# An antibody Fv against a bacterial cytoplasmic protein

The target is a cytoplasmic protein from Pseudomonadota, or possibly one domain of it.

Target sequence: MKPEDLHRLVTMQMPYGKYKGRLLADLPGNYLNWFAREGFPPGEIGRLLALMQELDHNGLKPLLDPLRVPGQR

Starting Fv, heavy and light variable domains: VH: QVQLVQSGAEVKKPGSSVKVSCKASGYTFTSYAIHWVRQAPGQGLEWMGIIFTRTRLTYYNQRFKGRVTITADESTSTAYMELSSLRSEDTAVYYCARTAGYEPVLLYWGQGTLVTVSS VL: DIVMTQTPLSLSVTPGQPASISCRSSQSLLNANGDTLLHWYLQKPGQSPQLLIYKVSNRASGVPDRFSGSGSGTDFTLKISRVEAEDVGVYYCMQSRLLPFTFGQGTKLEIK

Backbone model:
């Protein structure tokens, strides 16, 4: 896992859907689980959503805290 | 019932590699990460790394300086840990472990695999 | 890396007497959502580690209530109110706030 992947989770915004504009790292767990059940989108967004879902489901979401910019959430 | 069953003990020479397997059962393999932890004789526990089994992304303890490689095979529900350029100080029991899910604690542990490195 | 320091490194306890083990972390283990990610494991002789206490004070399933955990920030304690023979083994604290996960050195508990 590259440090850049973790940084993208706290910098990239969801480009569409119910939570458009929210950082990937701030997406609700039930929304991420929906993708896990129905399928992740193709391309980079799908790959990052899958990583975020795995971090969240395995209790590792706090790994992102040191990477966040102050005032970000 | 969640079970993690590891491969058997190994005796290796310095400079060689070892690959330990960890077969999971009793749950959906791709739903949980697998961690690897080792314990040298008479010493404490040392975390080696993690694999996220769906994306196959890994994170390694920098202590191992690229000598550790963790992989997973979804079709057999098996994770692997390979340690290369073995030294005598790599003699240890190697464990795989799975988290409790949303709680980041190692709840389920394999039985351990003794790797002995000697000339 | 977060360094975990346990004291004492060994205990010899008469059955029925209390035991107390200290663990200190080099950084706060409190995360942004209010959880403190400090856990306790027991490794009985010849066995894999087993979870005793998670998030400071929560007993894992099947763990007797004579085990309790307390602490905050960087200072933590595991207490056994009345030590029994099956409590022999090595006790480890562990933090899961940051990777790499790190363990204390272990505290060996023996029966006198």

The site is mostly helical. It combines the target's polar Glu54, His57 and Asn58 with its nonpolar Met1, Leu51, Leu55, Leu60, Pro62 and Leu63. Numbering is sequential along each chain and follows no antibody scheme.

Each mutant is built from and compared with the template, the best design so far. All structures and effects described here come from computation, not from experiment.

## CDR-L3 and CDR-H3

Changing light Leu99 to Gly is predicted to weaken binding. In the template, this CDR-L3 leucine lies against target Leu63. Glycine has no side chain to offer and makes the backbone more flexible, and either effect could be responsible. The mutant cannot be placed reliably on the target, so its contacts are unknown.

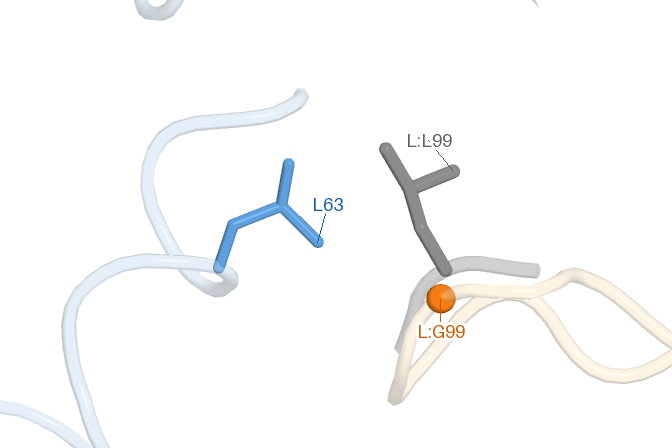
Light Leu99 (gray) to Gly (orange) beside target Leu63 (blue), with the mutant overlaid on the template's pose. These views use one predicted model apiece and draw its polar contacts as dashes; some don't hold up in repeat predictions, and the text doesn't count them.

Heavy Tyr102 to Ser is predicted to be neutral. The CDR-H3 tyrosine hydrogen bonds to target Asn33, rests on Asp56 and His57, and pairs its backbone with that of His57. Serine instead forms a backbone bond with target Gly59, while the hydrogen bonds from heavy Ser31 to target His57 and heavy Thr99 to target Asn58 disappear. The contacts do not explain why these losses cost so little. The template keeps tyrosine.

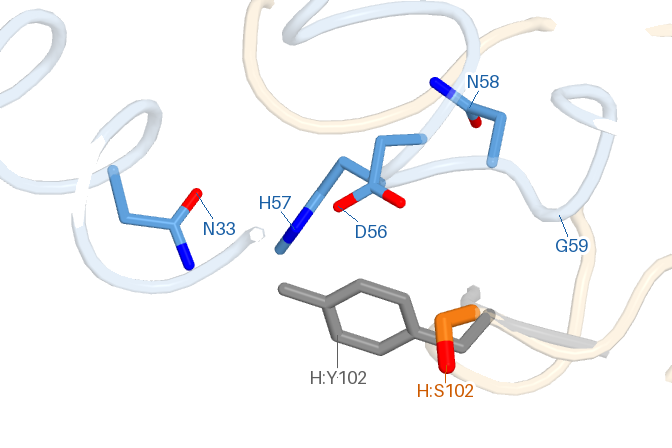
Heavy Tyr102 to Ser, with target Asn33 and Asp56 through Gly59.

## Across the heavy and light loops

Combining heavy Thr55 to Tyr, light Asn31 to Trp and light Phe101 to Val gives a large predicted loss. In the template, heavy Thr55 in CDR-H2 hydrogen bonds to target Glu54, light Asn31 in CDR-L1 touches target Pro62, and light Phe101 in CDR-L3 covers target Leu60. No dependable complex emerges for the mutant. The new rings may crowd the interface while valine leaves a gap, but the blame cannot be apportioned.

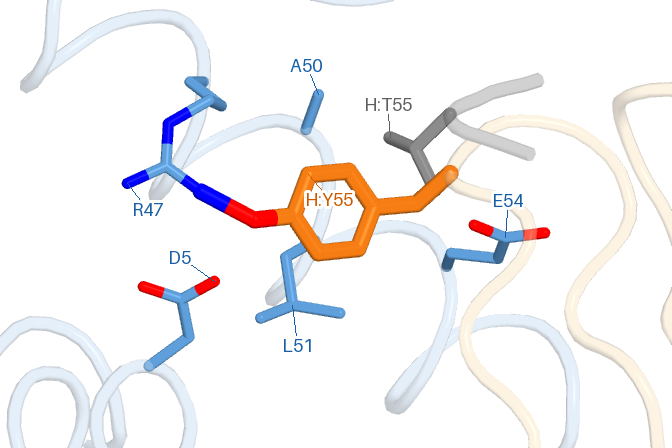
Heavy Thr55 to Tyr, with target Arg47, Ala50, Leu51 and Glu54.

A mutant with three heavy substitutions, Thr58 to Ile, Gly101 to His and Pro104 to Gln, is predicted to bind much more weakly. Heavy Thr58 in CDR-H2 originally bonds to target Met1, backbone to backbone. In CDR-H3, Gly101 only grazes target His57 through Gly59, and heavy Pro104 sits against that Gly59. Removing both a glycine and a proline could reshape the loop, although the mutant's binding mode is uncertain and the three effects cannot be separated.

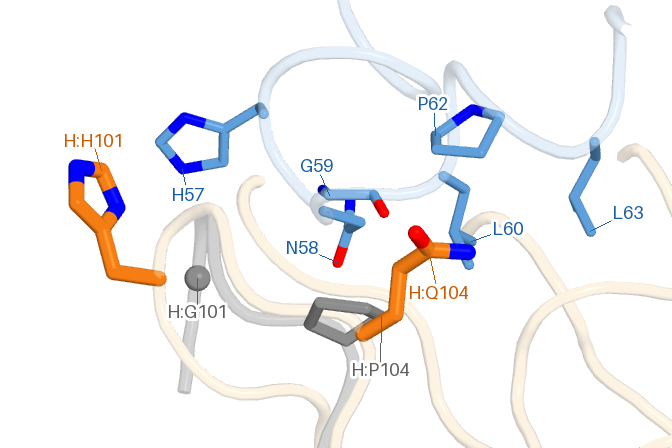
Heavy Pro104 to Gln and Gly101 to His, with target His57 through Leu60, Pro62 and Leu63.

## CDR-H2 and the edge of CDR-L3

With heavy Thr55 to Ser, predicted binding stays about the same. Serine retains both the side-chain and backbone hydrogen bonds to target Glu54, but gives up threonine's packing against Ala50 and Glu54. The bond from heavy Thr99 to target Asn58 also goes. Threonine's methyl group thus appears dispensable when the hydroxyl remains. The template is unchanged.

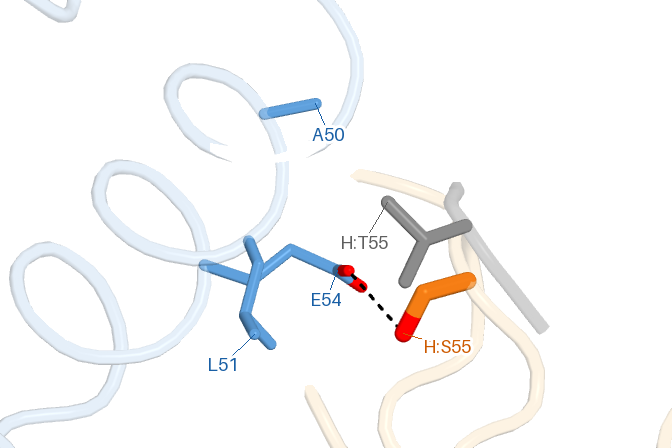
Heavy Thr55 to Ser near target Ala50, Leu51 and Glu54.

Substituting heavy Tyr59 to Pro brings no clear predicted gain or loss. The tyrosine lies against target Met1, whereas proline makes no lasting contact. Heavy Thr55 picks up packing with target Met1 and Leu51, which may compensate. Proline is not carried forward.

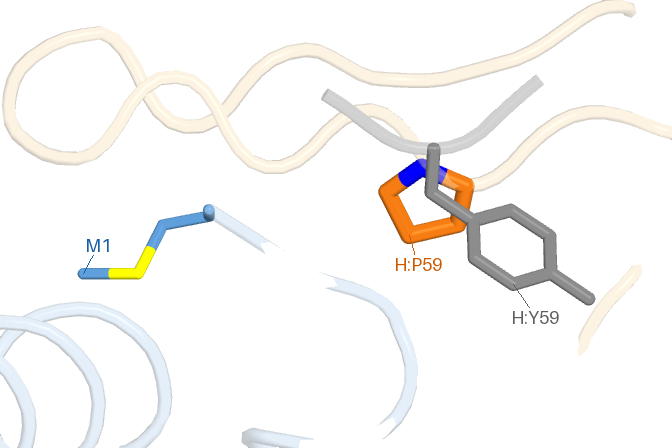
Heavy Tyr59 to Pro beside target Met1.

The modelled interaction gets weaker with heavy Phe52 to His. This CDR-H2 phenyl ring nestles among target Met1, Glu54, Leu55 and Leu60, a largely hydrophobic setting. Histidine is also aromatic, but it is smaller and more polar, and probably pays more to shed its water there. This remains an inference, since the mutant has no well-defined placement.

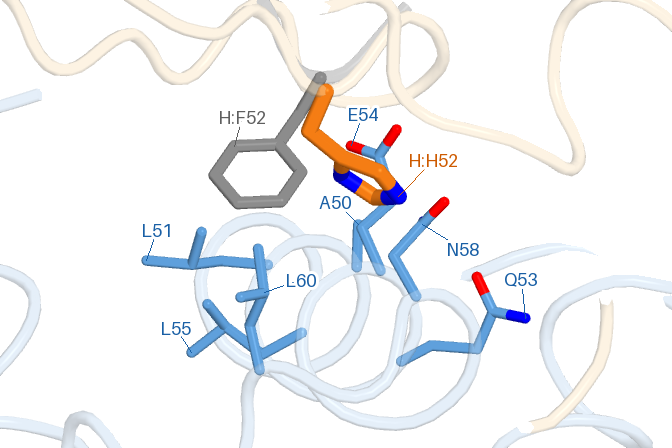
Heavy Phe52 to His, overlaid on the template's pose, with target Glu54, Leu55, Asn58 and Leu60.

Light Leu98 to Val is predicted to be neutral and is not retained. Leucine only brushes target Leu63 and Pro66, and the shorter valine has no consistent contact. Unlike its CDR-L3 neighbor Leu99, this residue seems to have little interaction to lose.

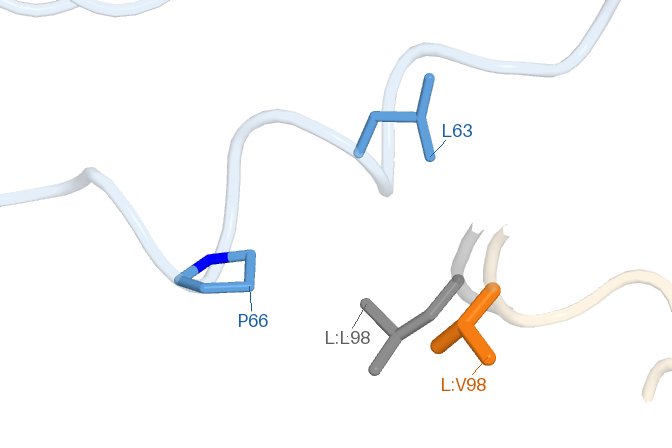
Light Leu98 to Val near target Leu63 and Pro66.

Heavy Arg54 to Asn leaves the modelled interaction about as strong as before. Arginine lies along target Phe40 and Glu54, and its backbone hydrogen bonds to the latter. Asparagine keeps only the backbone bond. Heavy Thr55 also stops packing against target Glu54, and heavy Thr99 loses its bond to target Asn58. The main chain may therefore matter more than the side chain at this CDR-H2 position. Arginine stays in the template.

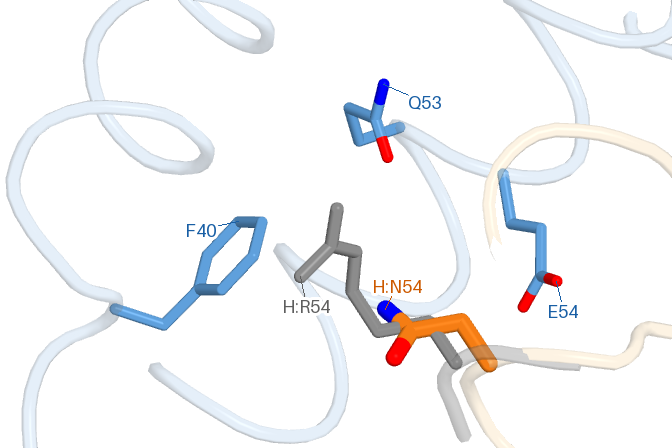
Heavy Arg54 to Asn, with target Phe40, Gln53 and Glu54.

## The heavy loops around target His57 and Glu54

Heavy Gly101 to Glu is predicted to strengthen binding greatly, and this mutant becomes the template. Where glycine scarcely reaches the target, glutamate packs against target His57 and hydrogen bonds to it. A carboxylate is a good acceptor for an imidazole NH, which plausibly accounts for much of the gain. Nearby, heavy Pro104 gains contact with target Leu60, and heavy Thr99 exchanges its hydrogen bond to target Asn58 for packing.

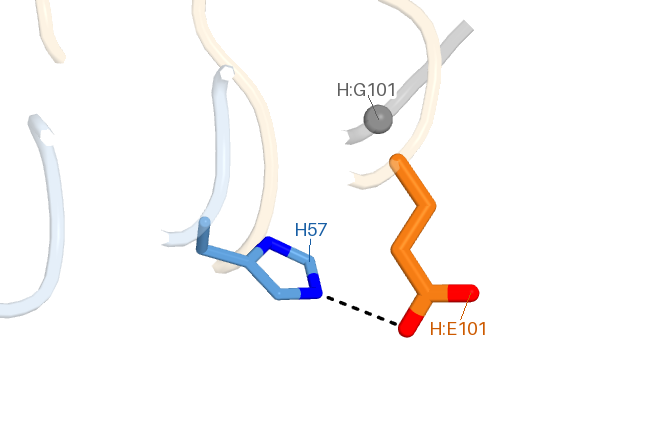
Heavy Gly101 to Glu beside target His57.

Heavy Thr55 to Glu is predicted to be strongly deleterious. Glutamate still touches target Ala50 and Leu51 and bonds to the Leu51 backbone, but the hydrogen bonds to target Glu54 give way to a close approach of two negative charges. New bonds from heavy Ser31 to target Asn58 and heavy Arg54 to target Gln53 do not make up the difference. Together with the tolerated serine, this suggests that the position suits a small, uncharged hydrogen bond donor.

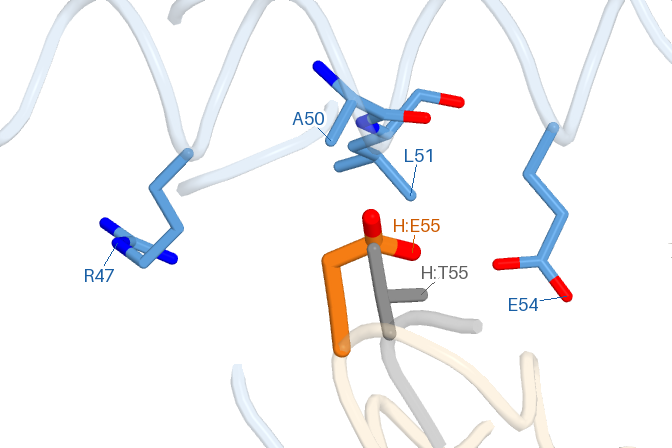
Heavy Thr55 to Glu among target Arg47, Ala50, Leu51 and Glu54.

Changing heavy Phe52 to Lys produces a large predicted loss. The template's ring contacts target Glu54, Leu55 and Leu60, and the mutant settles into no trustworthy arrangement. Although lysine might be expected to pair with the glutamate, it would bring a charge close to the leucines. Like the histidine mutant, it points to a preference for nonpolar bulk.

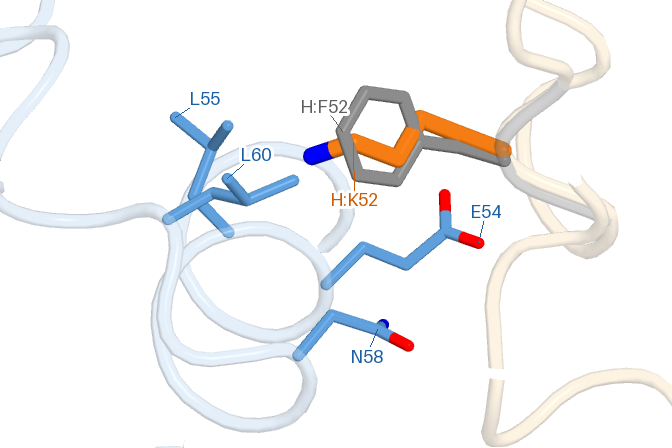
Heavy Phe52 to Lys, overlaid on the template's pose, with target Glu54, Leu55, Asn58 and Leu60.

The heavy Glu103 to Leu mutant is predicted to bind more tightly and becomes the template. Both side chains merely skim target Asn58 and Gly59, so the local contacts do not explain the gain. The differences appear in CDR-H2, where heavy Phe52 regains packing with target Met1 and heavy Thr58 regains its backbone bond to the same residue. The effect of this CDR-H3 substitution may be indirect.

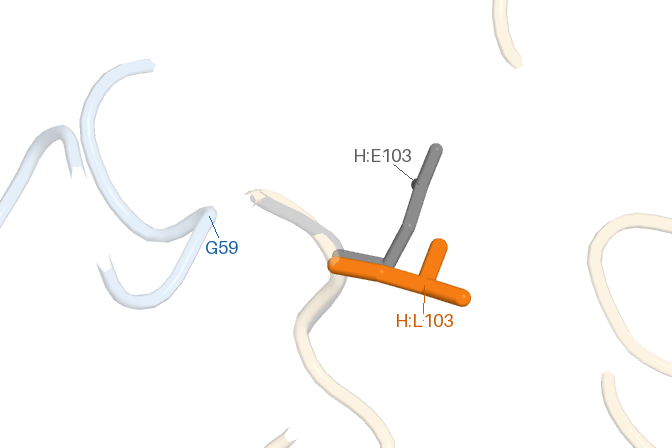
Heavy Glu103 to Leu near target Gly59.

## CDR-H2 and CDR-L1

Heavy Arg54 to Leu makes no appreciable difference to predicted binding, and the template stands. Leucine reproduces arginine's packing against target Phe40 and Glu54, as well as the backbone bond to Glu54. As with asparagine, removing the positive charge appears to cost little.

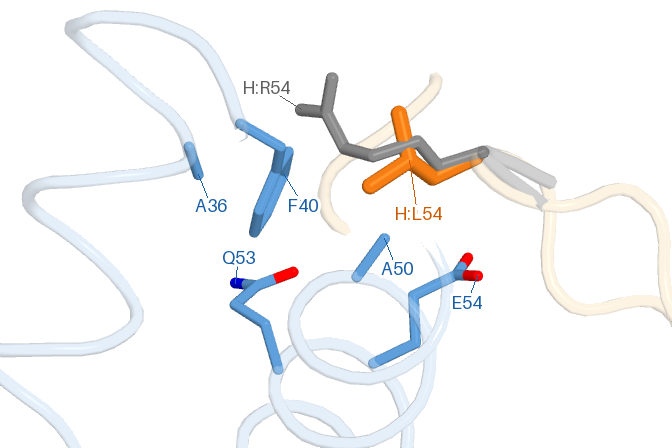
Heavy Arg54 to Leu, with target Ala36, Phe40, Gln53 and Glu54.

Together, heavy Arg54 to Leu, heavy Leu103 to Glu and light Asn31 to Ala give a predicted gain, and all three are kept. Each position retains its earlier contacts, including that of light residue 31 with target Pro62. The new interactions arise elsewhere in the light chain: its Ala32 backbone bonds to target Asp65, its Leu37 meets target Pro62, and its Arg97 bonds to that proline's backbone. The smaller alanine might let the light loops approach more closely, but it is not tested alone, so the gain belongs to the combination. Leucine at heavy 103 is evidently not required in this setting.

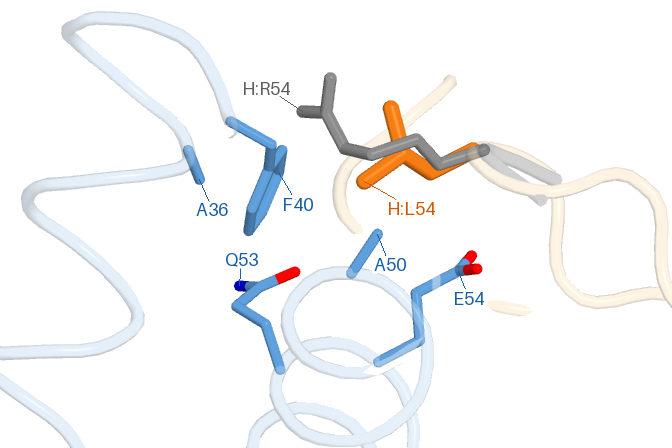
Heavy Arg54 to Leu in the triple mutant, with target Phe40, Ala50, Gln53 and Glu54.

## The whole interface

This last mutant is the best of the series and is predicted to bind far more tightly than the starting Fv. It carries heavy Arg54 to Leu, heavy Gly101 to Glu and light Asn31 to Ala, with heavy 103 back at its original glutamate.

Final sequence: VH: QVQLVQSGAEVKKPGSSVKVSCKASGYTFTSYAIHWVRQAPGQGLEWMGIIFTLTRLTYYNQRFKGRVTITADESTSTAYMELSSLRSEDTAVYYCARTAEYEPVLLYWGQGTLVTVSS VL: DIVMTQTPLSLSVTPGQPASISCRSSQSLLAANGDTLLHWYLQKPGQSPQLLIYKVSNRASGVPDRFSGSGSGTDFTLKISRVEAEDVGVYYCMQSRLLPFTFGQGTKLEIK

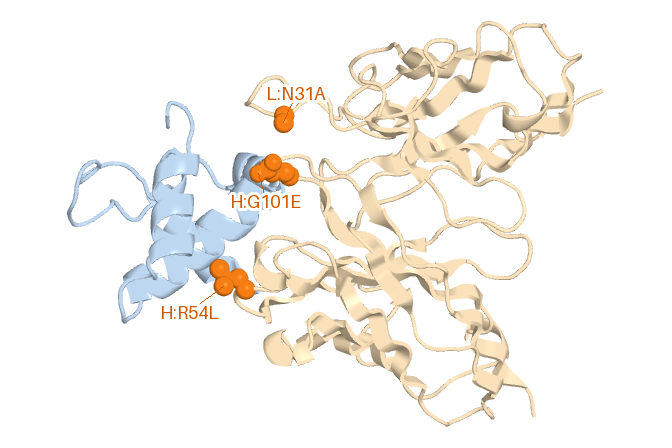
The final complex, with the target in pale blue, the Fv in pale orange and side chains that differ from the start as orange spheres.

At the polar part of the site, the predictions favor a glutamate at heavy 101 to engage target His57, and a small hydroxyl side chain, threonine or serine, at heavy 55 to engage target Glu54. The backbone of heavy 53 through 55 also bonds to that glutamate.

At the nonpolar part, they favor a hydrophobic ring at heavy 52 against target Leu55 and Leu60, and an aliphatic side chain at light 99 against target Leu63. The best design also has light Phe101 over target Leu60, a small residue at light 31, and a salt bridge from light Arg97 to target Asp65, although none of these is examined in isolation. Heavy 54, 59 and 102 and light 98 tolerate the single substitutions tried, despite some lost contacts.

The predictions argue against polar or charged residues at heavy 52, a negative charge at heavy 55 and removal of the side chain at light 99. Placement matters as much as chemistry: glutamate brings a large predicted gain facing target His57 and a large predicted loss facing target Glu54.